# Designing a minibinder for methylmalonyl-CoA mutase

A phenylalanine sits on a helix of methylmalonyl-CoA mutase from Veillonellaceae, its oily ring surrounded by a lysine, a glutamate and an arginine. That patch and the helices nearby formed the site for a 71-residue minibinder, which faced it mainly with its second and third helices.

Target sequence: MALDPKTKETVREEALRLSKEFAELDGRRPRVLLIEMENDLESDREERKLSANALADSGWDVDVSPSQQPEDAAKGAADNDVHFVFYTTTGDARGKNAVALSRALALYGRDDILIAVHQVPPEEKESLFRYGILCAFPKDYDYLQASLTMLRILIAREKQEMEEDDAY

Starting binder sequence: MRRGFSAEEFETLRAGLAEEFEREGPEAAFVAAFRIASRLSSGSSDDRYADIASLFDSLAEIDIEIRRRRR

The predicted pose of the binder on its target:
Amino acid sequence: MALDPKTKETVREEALRLSKEFAELDGRRPRVLLIEMENDLESDREERKLSANALADSGWDVDVSPSQQPEDAAKGAADNDVHFVFYTTTGDARGKNAVALSRALALYGRDDILIAVHQVPPEEKESLFRYGILCAFPKDYDYLQASLTMLRILIAREKQEMEEDDAY
Amino acid sequence: MRRGFSAEEFETLRAGLAEEFEREGPEAAFVAAFRIASRLSSGSSDDRYADIASLFDSLAEIDIEIRRRRR
């Protein structure tokens, strides 16, 4: 989903505004772990670099992990106390790896760490959603728009939780 | 594939969130979607959870469409 340059700039500006708002609400900048799994394709490495640049440009603290297993990525996400994990891949094991990551995070008691998967074929979205993946972005989805959506989700969760607390 | 909401219920929720987005902006719409999710989280229904994730997906598409709109 390609964006024209003018739309991209408005998306980047809004994401920067939201990253600052999130930091006010949460007490720190939004933090994302970019992961790579064993046997991911070399072409996916360039997409990870592009996603890292877009996330950093829109106000995230970006960590990049080495190529590893889903359980190791979950440990890294928990140890670094990230808000999101971002996984971009064209590999056949995309769904299996994302589900394994989700389950591993839950075993660490960190199912509050959200997962975004990029380059998802349309037919895989429902399966990912069923296993707790909130963000399943299609191939060629703009990385700045993905950043904006992830930030809206984080802020909405914070505000909704504040509403529940105030109701007591 | 069986959804947790009926097709009519899902479309009603989606249309309501789209209207909220237009009237109050994206922040309010995303909060409203989480409010729906929080009411369902006490139940163990994967199909309804998948529907909530689909609503977030729909809101993201509306966000792009509005930013592209020219009138």
């Amino acid at each position: 989903m390609a964006l024209d340059p003018k739309t991209k700039e408005t998306v980047r500006e809004e994401a920067l505004r939201l990253s600052k708002e999130f930091a006010e609400l949460d007490g720190r900048r939004p933090r994302v772990l970019l992961i790579e799994m064993e046997n991911d394709l070399e072409s996916d490495r360039e997409e990870r670099k592009l996603s890292a640049n877009a996330l950093a440009d829109s106000g995230w603290d970006v960590d990049v992990s080495p190529s590893q297993q889903p359980e190791d990525a979950a440990k890294g996400a928990a140890d670094n106390d990230v808000h999101f994990v971002f996984y971009t891949t064209t590999g056949d094991a995309r769904g299996k790896n994302a589900v394994a990551l989700s389950r591993a995070l839950a075993l660490y008691g960190r199912d509050d760490i959200l997962i975004a998967v990029h380059q998802v074929p349309p037919e895989e979205k429902e399966s990912l959603f069923r296993y707790g993946i909130l963000c399943a972005f299609p191939k060629d989805y703009d990385y700045l728009q993905a950043s904006l959506t992830m930030l809206r989700i984080l802020i909405a969760r914070e505000k909704q939780e504040m509403e529940e607390d105030d109701a007591y | 594939m069986r959804r947790g909401f009926s097709a009519e219920e899902f479309e009603t929720l989606r249309a309501g969130l789209a209207e909220e987005f237009e009237r109050e902006g994206p922040e309010a719409a995303f909060v409203a979607a989480f409010r729906i999710a929080s009411r369902l989280s006490s139940g163990s229904s994967d199909d309804r959870y998948a529907d909530i994730a689909s609503l977030f997906d729909s809101l993201a598409e509306i966000d792009i469409e509005i930013r592209r709109r020219r009138r």

The structures and effects on binding described here were computed, and none was tested experimentally. Each trial mutated the running best, and its mutations were carried forward only if the variant ranked higher.

Trial 1. Relative to the running best, F34Q greatly weakened the predicted association. On the binder's helix 2, F34 had rested against the target's I153, A156, R157 and Q160. With glutamine there, the binder could not be placed reliably, suggesting that a flexible polar chain was a poor substitute for the broad, nonpolar ring.

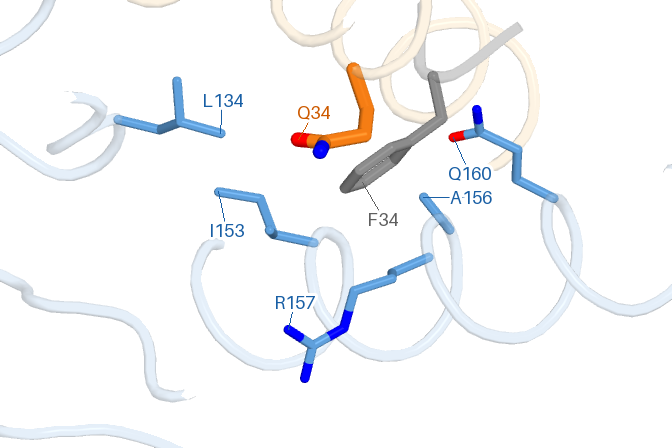
F34Q near target I153, A156, R157 and Q160, with the old side chain gray, the new one orange and target residues blue. Each close-up shows one of several predicted models, with close polar atoms joined by dashes; the discussion ignores those that don't recur across predictions.

Trial 2. E27L with R35E sharply weakened predicted binding. These helix 2 positions had formed salt bridges with the target's K159 and E163, respectively. Leucine removed one charge and glutamate reversed the other, possibly repelling E163. No dependable binding arrangement emerged, and the cost could not be divided between the mutations.

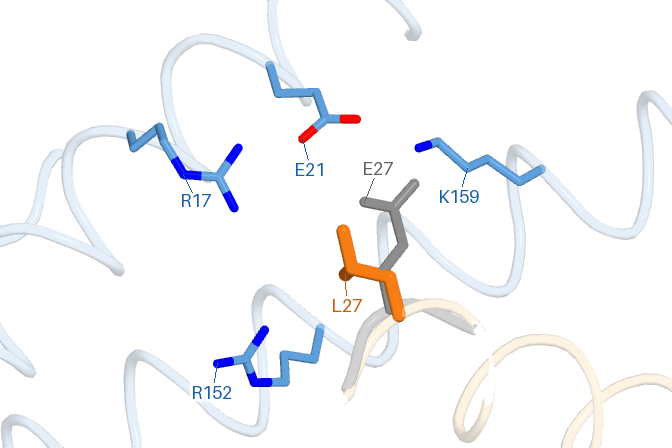
E27L, overlaid on the earlier design's pose, near target R17, E21, R152 and K159.

Trial 3. The F56Y variant brought no real gain or loss in predicted binding. On helix 3, tyrosine kept the contact with the target's L134 and added I153. Elsewhere, the binder's F34 and Y49 lost some packing, which may have offset the addition.

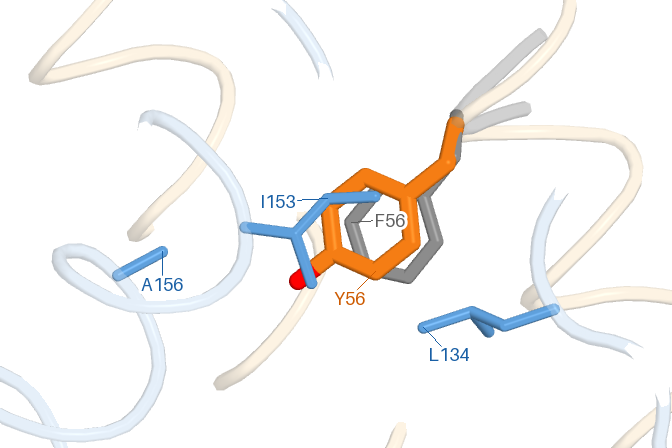
F56Y beside target L134, I153 and A156.

Trial 4. With S38R and R67I, the modelled grip was tighter than before. On helix 2, R38 replaced serine's hydrogen bond to the target's E164 with a salt bridge, and also lay against and hydrogen-bonded to Q160. On helix 3, R67 had touched the target's E14 but sat near the similarly charged R152, whereas I67 settled against T10. Longer reach, less repulsion or both may have helped. This variant became the running best.

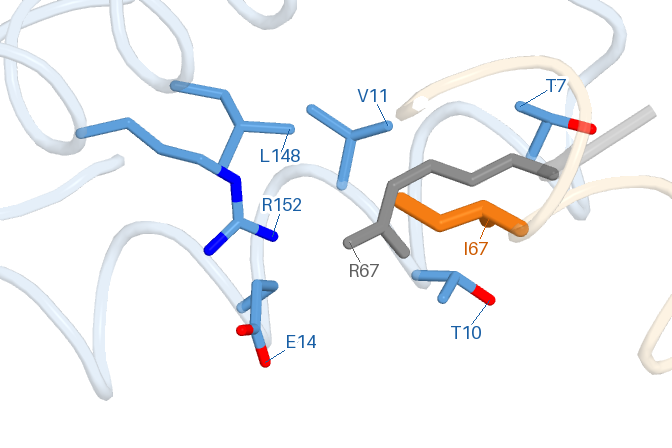
R67I among target T10, E14 and R152.

Trial 5. For D47H, the binding prediction was essentially unchanged. Aspartate on helix 3 had made a salt bridge with the target's R130, which histidine only grazed, while the binder's V31 gained contact with target Q160. That salt bridge appeared dispensable.

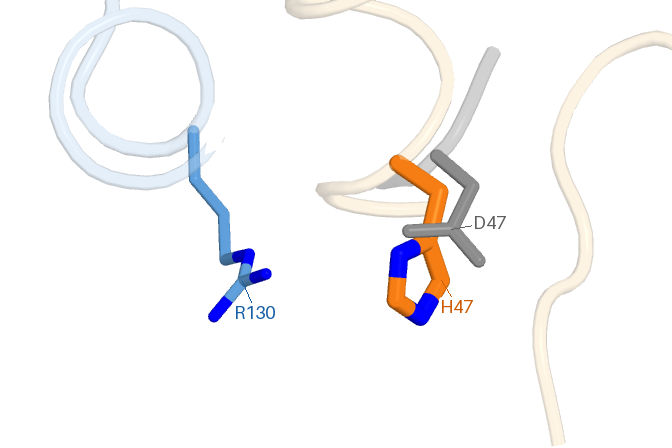
D47H next to target R130.

Trial 6. Put simply, F34H with A53F was predicted to make the binder stick less tightly. H34 still touched the target's R157 and Q160, while F53 on helix 3 added G132 and I133 to alanine's contacts with F129 and L134. The extra contacts did not explain the decline. Histidine's polarity or crowding by the new phenylalanine might have been responsible.

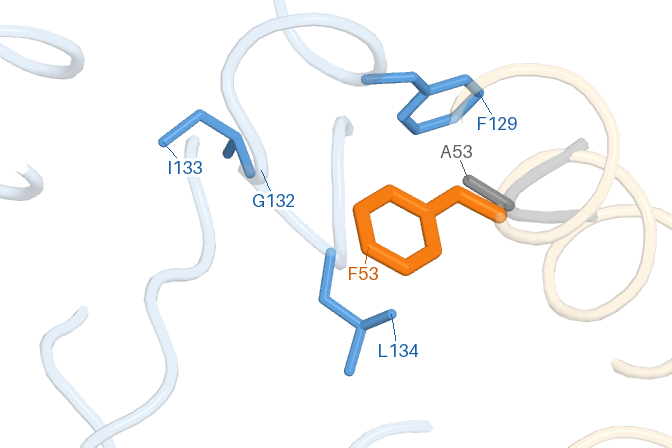
A53F beside target F129, G132, I133 and L134.

Trial 7. Compared with the running best, A50N with A60H left the computed association far weaker. Both alanines lay on helix 3, with A50 against the target's F129 and R130, and A60 against T149. The variant had no trustworthy placement. One of the larger, polar side chains may have fitted poorly where a methyl group had sufficed.

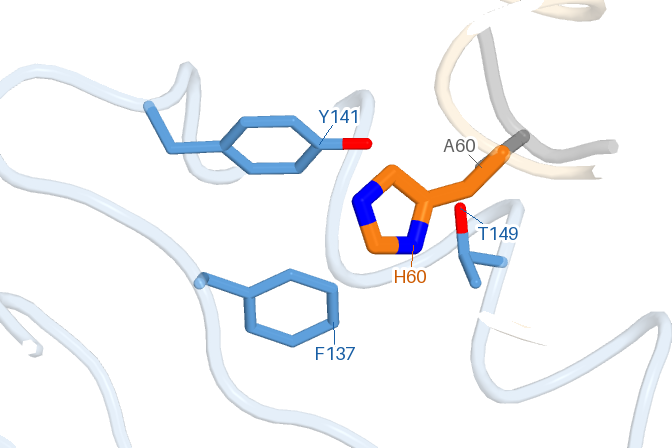
A60H near target F137, Y141 and T149.

Trial 8. P26E with V31L weakened predicted binding. On helix 2, E26 kept proline's contact with the target's R152 and added a salt bridge, but also approached the negative E14. L31 reached beyond the target's A156 to K159 and Q160. Charge repulsion, or losing proline's rigidity early in the helix, may have outweighed those gains.

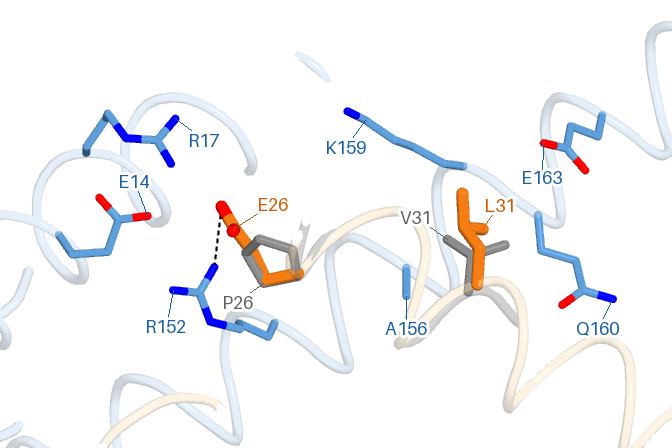
P26E and V31L near target E14, R152, A156, K159 and Q160.

Trial 9. The variant carrying P26N and S44D was dropped, with far worse predicted binding. N26 still touched the target's R152 and added a hydrogen bond, while loop position 44 made no lasting contact before or after. The binder's A50 lost contact with target R130. These small shifts did not account for so large a decline.

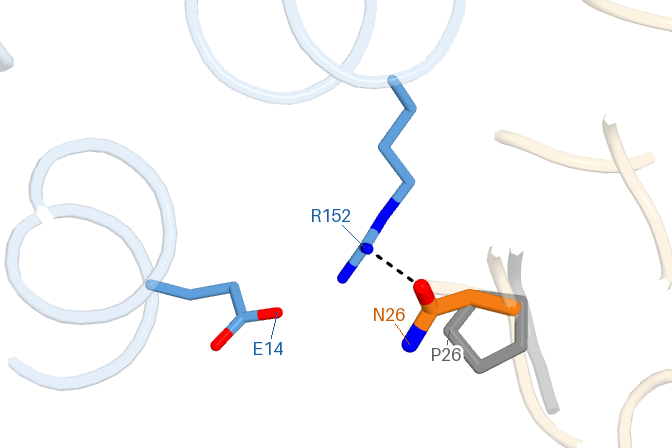
P26N beside target E14 and R152.

Trial 10. The I67V variant's modelled grip was looser than before. Valine still met the target's T10, but the binder's terminal R71 lost contact with target K6. Isoleucine's extra carbon may have helped seat this end of helix 3.

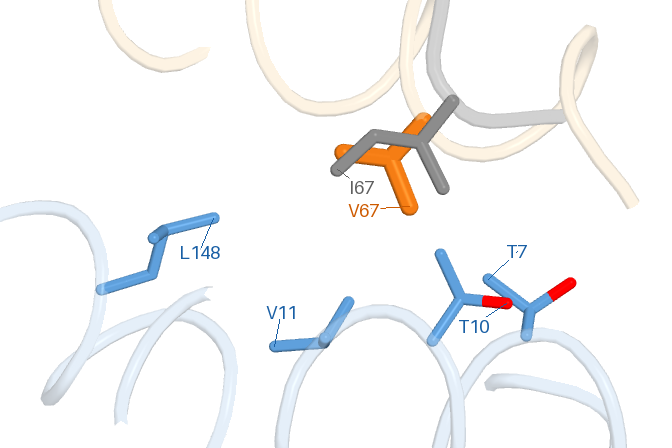
I67V among target T7, T10, V11 and L148.

Trial 11. For E27F with A50D, the prediction was much weaker binding. E27 on helix 2 had paired with the target's K159, despite lying near the like-charged E21, and A50 on helix 3 had touched F129 and R130. The variant's position on the target was uncertain. Losing the salt bridge and placing an acid near the target's E126 were both plausible causes.

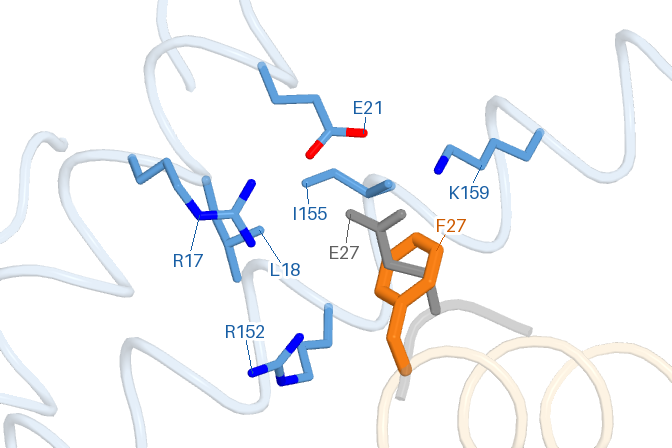
E27F near target R17, E21, R152 and K159.

Trial 12. I64P was expected to leave the binder sticking about as before. Proline kept the contact with the target's Q145 and added M1. Other contacts appeared too, including a hydrogen bond from the binder's A60 backbone to target Y141. Proline usually strains a helix, which may have cancelled these gains on helix 3.

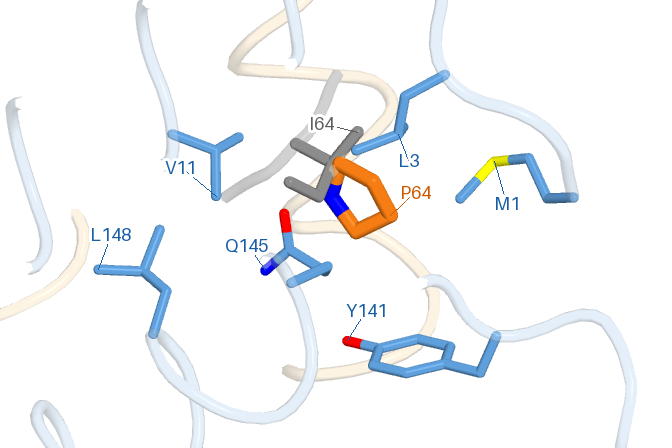
I64P near target M1, Y141 and Q145.

Trial 13. Relative to the running best, S54R strengthened the predicted association. Serine on helix 3 had only brushed the target's F129. Arginine lay against that ring and formed a salt bridge with E126, so its long hydrocarbon stem and positive tip seemed to suit both neighbors. S54R joined S38R and R67I in the running best.

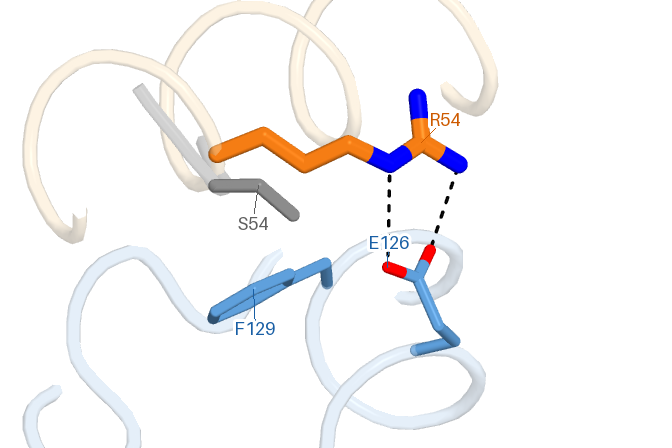
S54R beside target E126 and F129.

Trial 14. A50Q left predicted binding about the same. Glutamine on helix 3 stayed against the target's F129 and exchanged packing with R130 for a hydrogen bond to E126. The position evidently had room for a longer side chain, though this exchange offered no clear benefit.

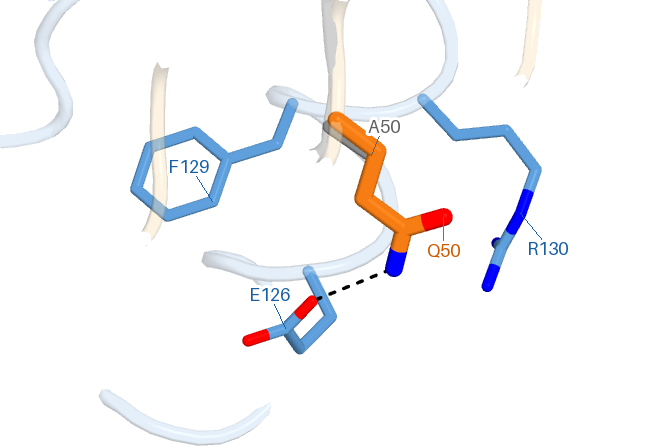
A50Q near target E126, F129 and R130.

Trial 15. The D57E variant neither gained nor lost much in computed binding. The longer acid on helix 3 preserved the salt bridge to the target's K125 but gave up contact with F129, while the binder's Y49 picked up target L134. Either acid seemed adequate.

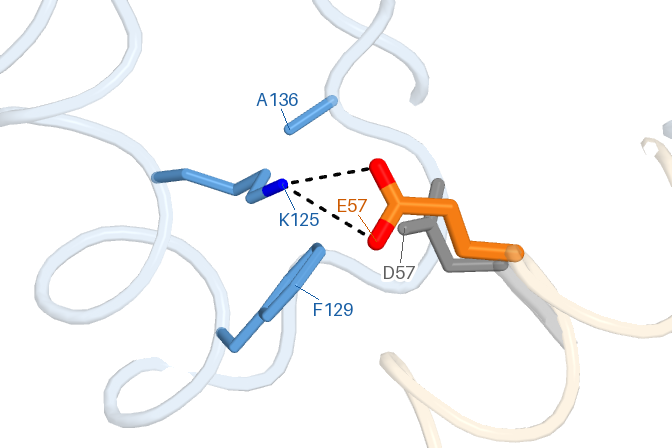
D57E beside target K125 and F129.

Trial 16. With R38K and D63N, the predicted grip loosened. Lysine on helix 2 maintained the salt bridge to the target's E164, but neutral asparagine on helix 3 lost the one to R152 and scarcely reached the target. Elsewhere, new salt bridges formed while the binder's E27, Y49 and A60 lost packing. The missing charge at 63 was a likely cause, though it was not tested alone.

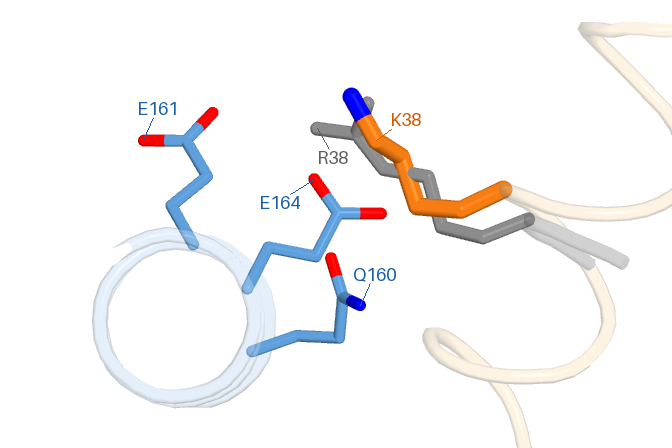
R38K near target Q160, E161 and E164.

Trial 17. For D46N with A50R, the binding prediction improved. On helix 3, N46 touched the target's R130 as aspartate had. R50 retained alanine's contacts with F129 and R130 and added a salt bridge to E126, perhaps outweighing its closeness to the positive R130. The binder's Y49 also gained contact with R130, while R38 lost its bridge to target E164. Neither mutation could be credited alone, and both entered the running best.

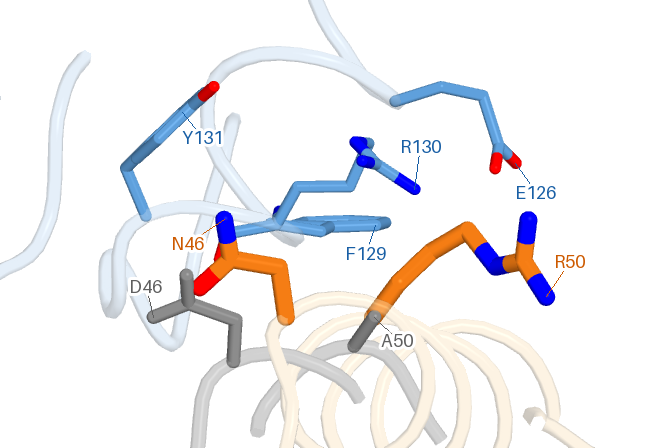
D46N and A50R near target E126, F129 and R130.

Trial 18. N46V with R50Y was predicted to make the binder stick less tightly. V46 made no lasting target contact. Y50 still lay against the target's E126, F129 and R130, but offered E126 a hydrogen bond in place of a salt bridge. Bridges from the binder's R54 to target E126 and from R38 to target E161 also disappeared, suggesting a wider loss of charge pairing.

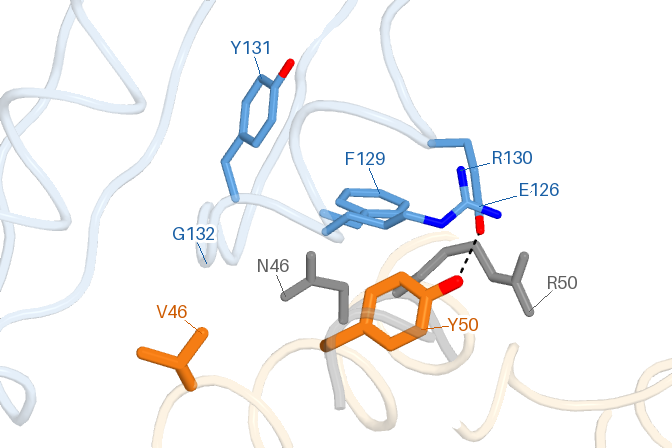
N46V and R50Y near target E126, F129 and R130.

The best design overall came from trial 17 and carried S38R, D46N, A50R, S54R and R67I. It ranked far above the start, with a confidently predicted interface.

Final binder sequence: MRRGFSAEEFETLRAGLAEEFEREGPEAAFVAAFRIARRLSSGSSNDRYRDIARLFDSLAEIDIEIIRRRR

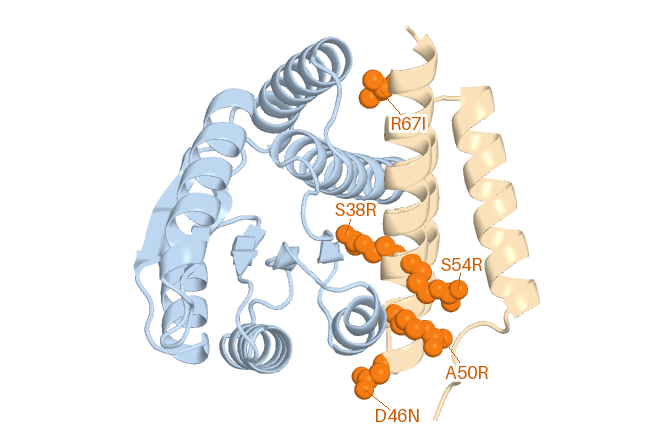
The final complex, with the target pale blue, the binder pale orange and side chains that differ from the start shown as orange spheres.

For this target, the predictions favored a nonpolar center bordered by matching charges. The binder's F30, F34 and F56 gathered around the target's I153, with small alanines at 53 and 60 and isoleucine at 67 against target T10. Arginines at 50 and 54 covered the target's F129 while pairing with E126, with the clearest evidence for position 54. Around them, binder E27, R35, R38, D57 and D63 paired with target K159, E163, E161, K125 and R152, respectively.

Binder positions 47, 56, 57 and 64 tolerated the replacements tried without benefiting. The predictions argued against glutamine at 34 and valine at 67. With less certainty, because the mutations came in pairs, they also argued against replacing P26, enlarging A53 or A60, and removing or reversing the charges at 27, 35 and 63.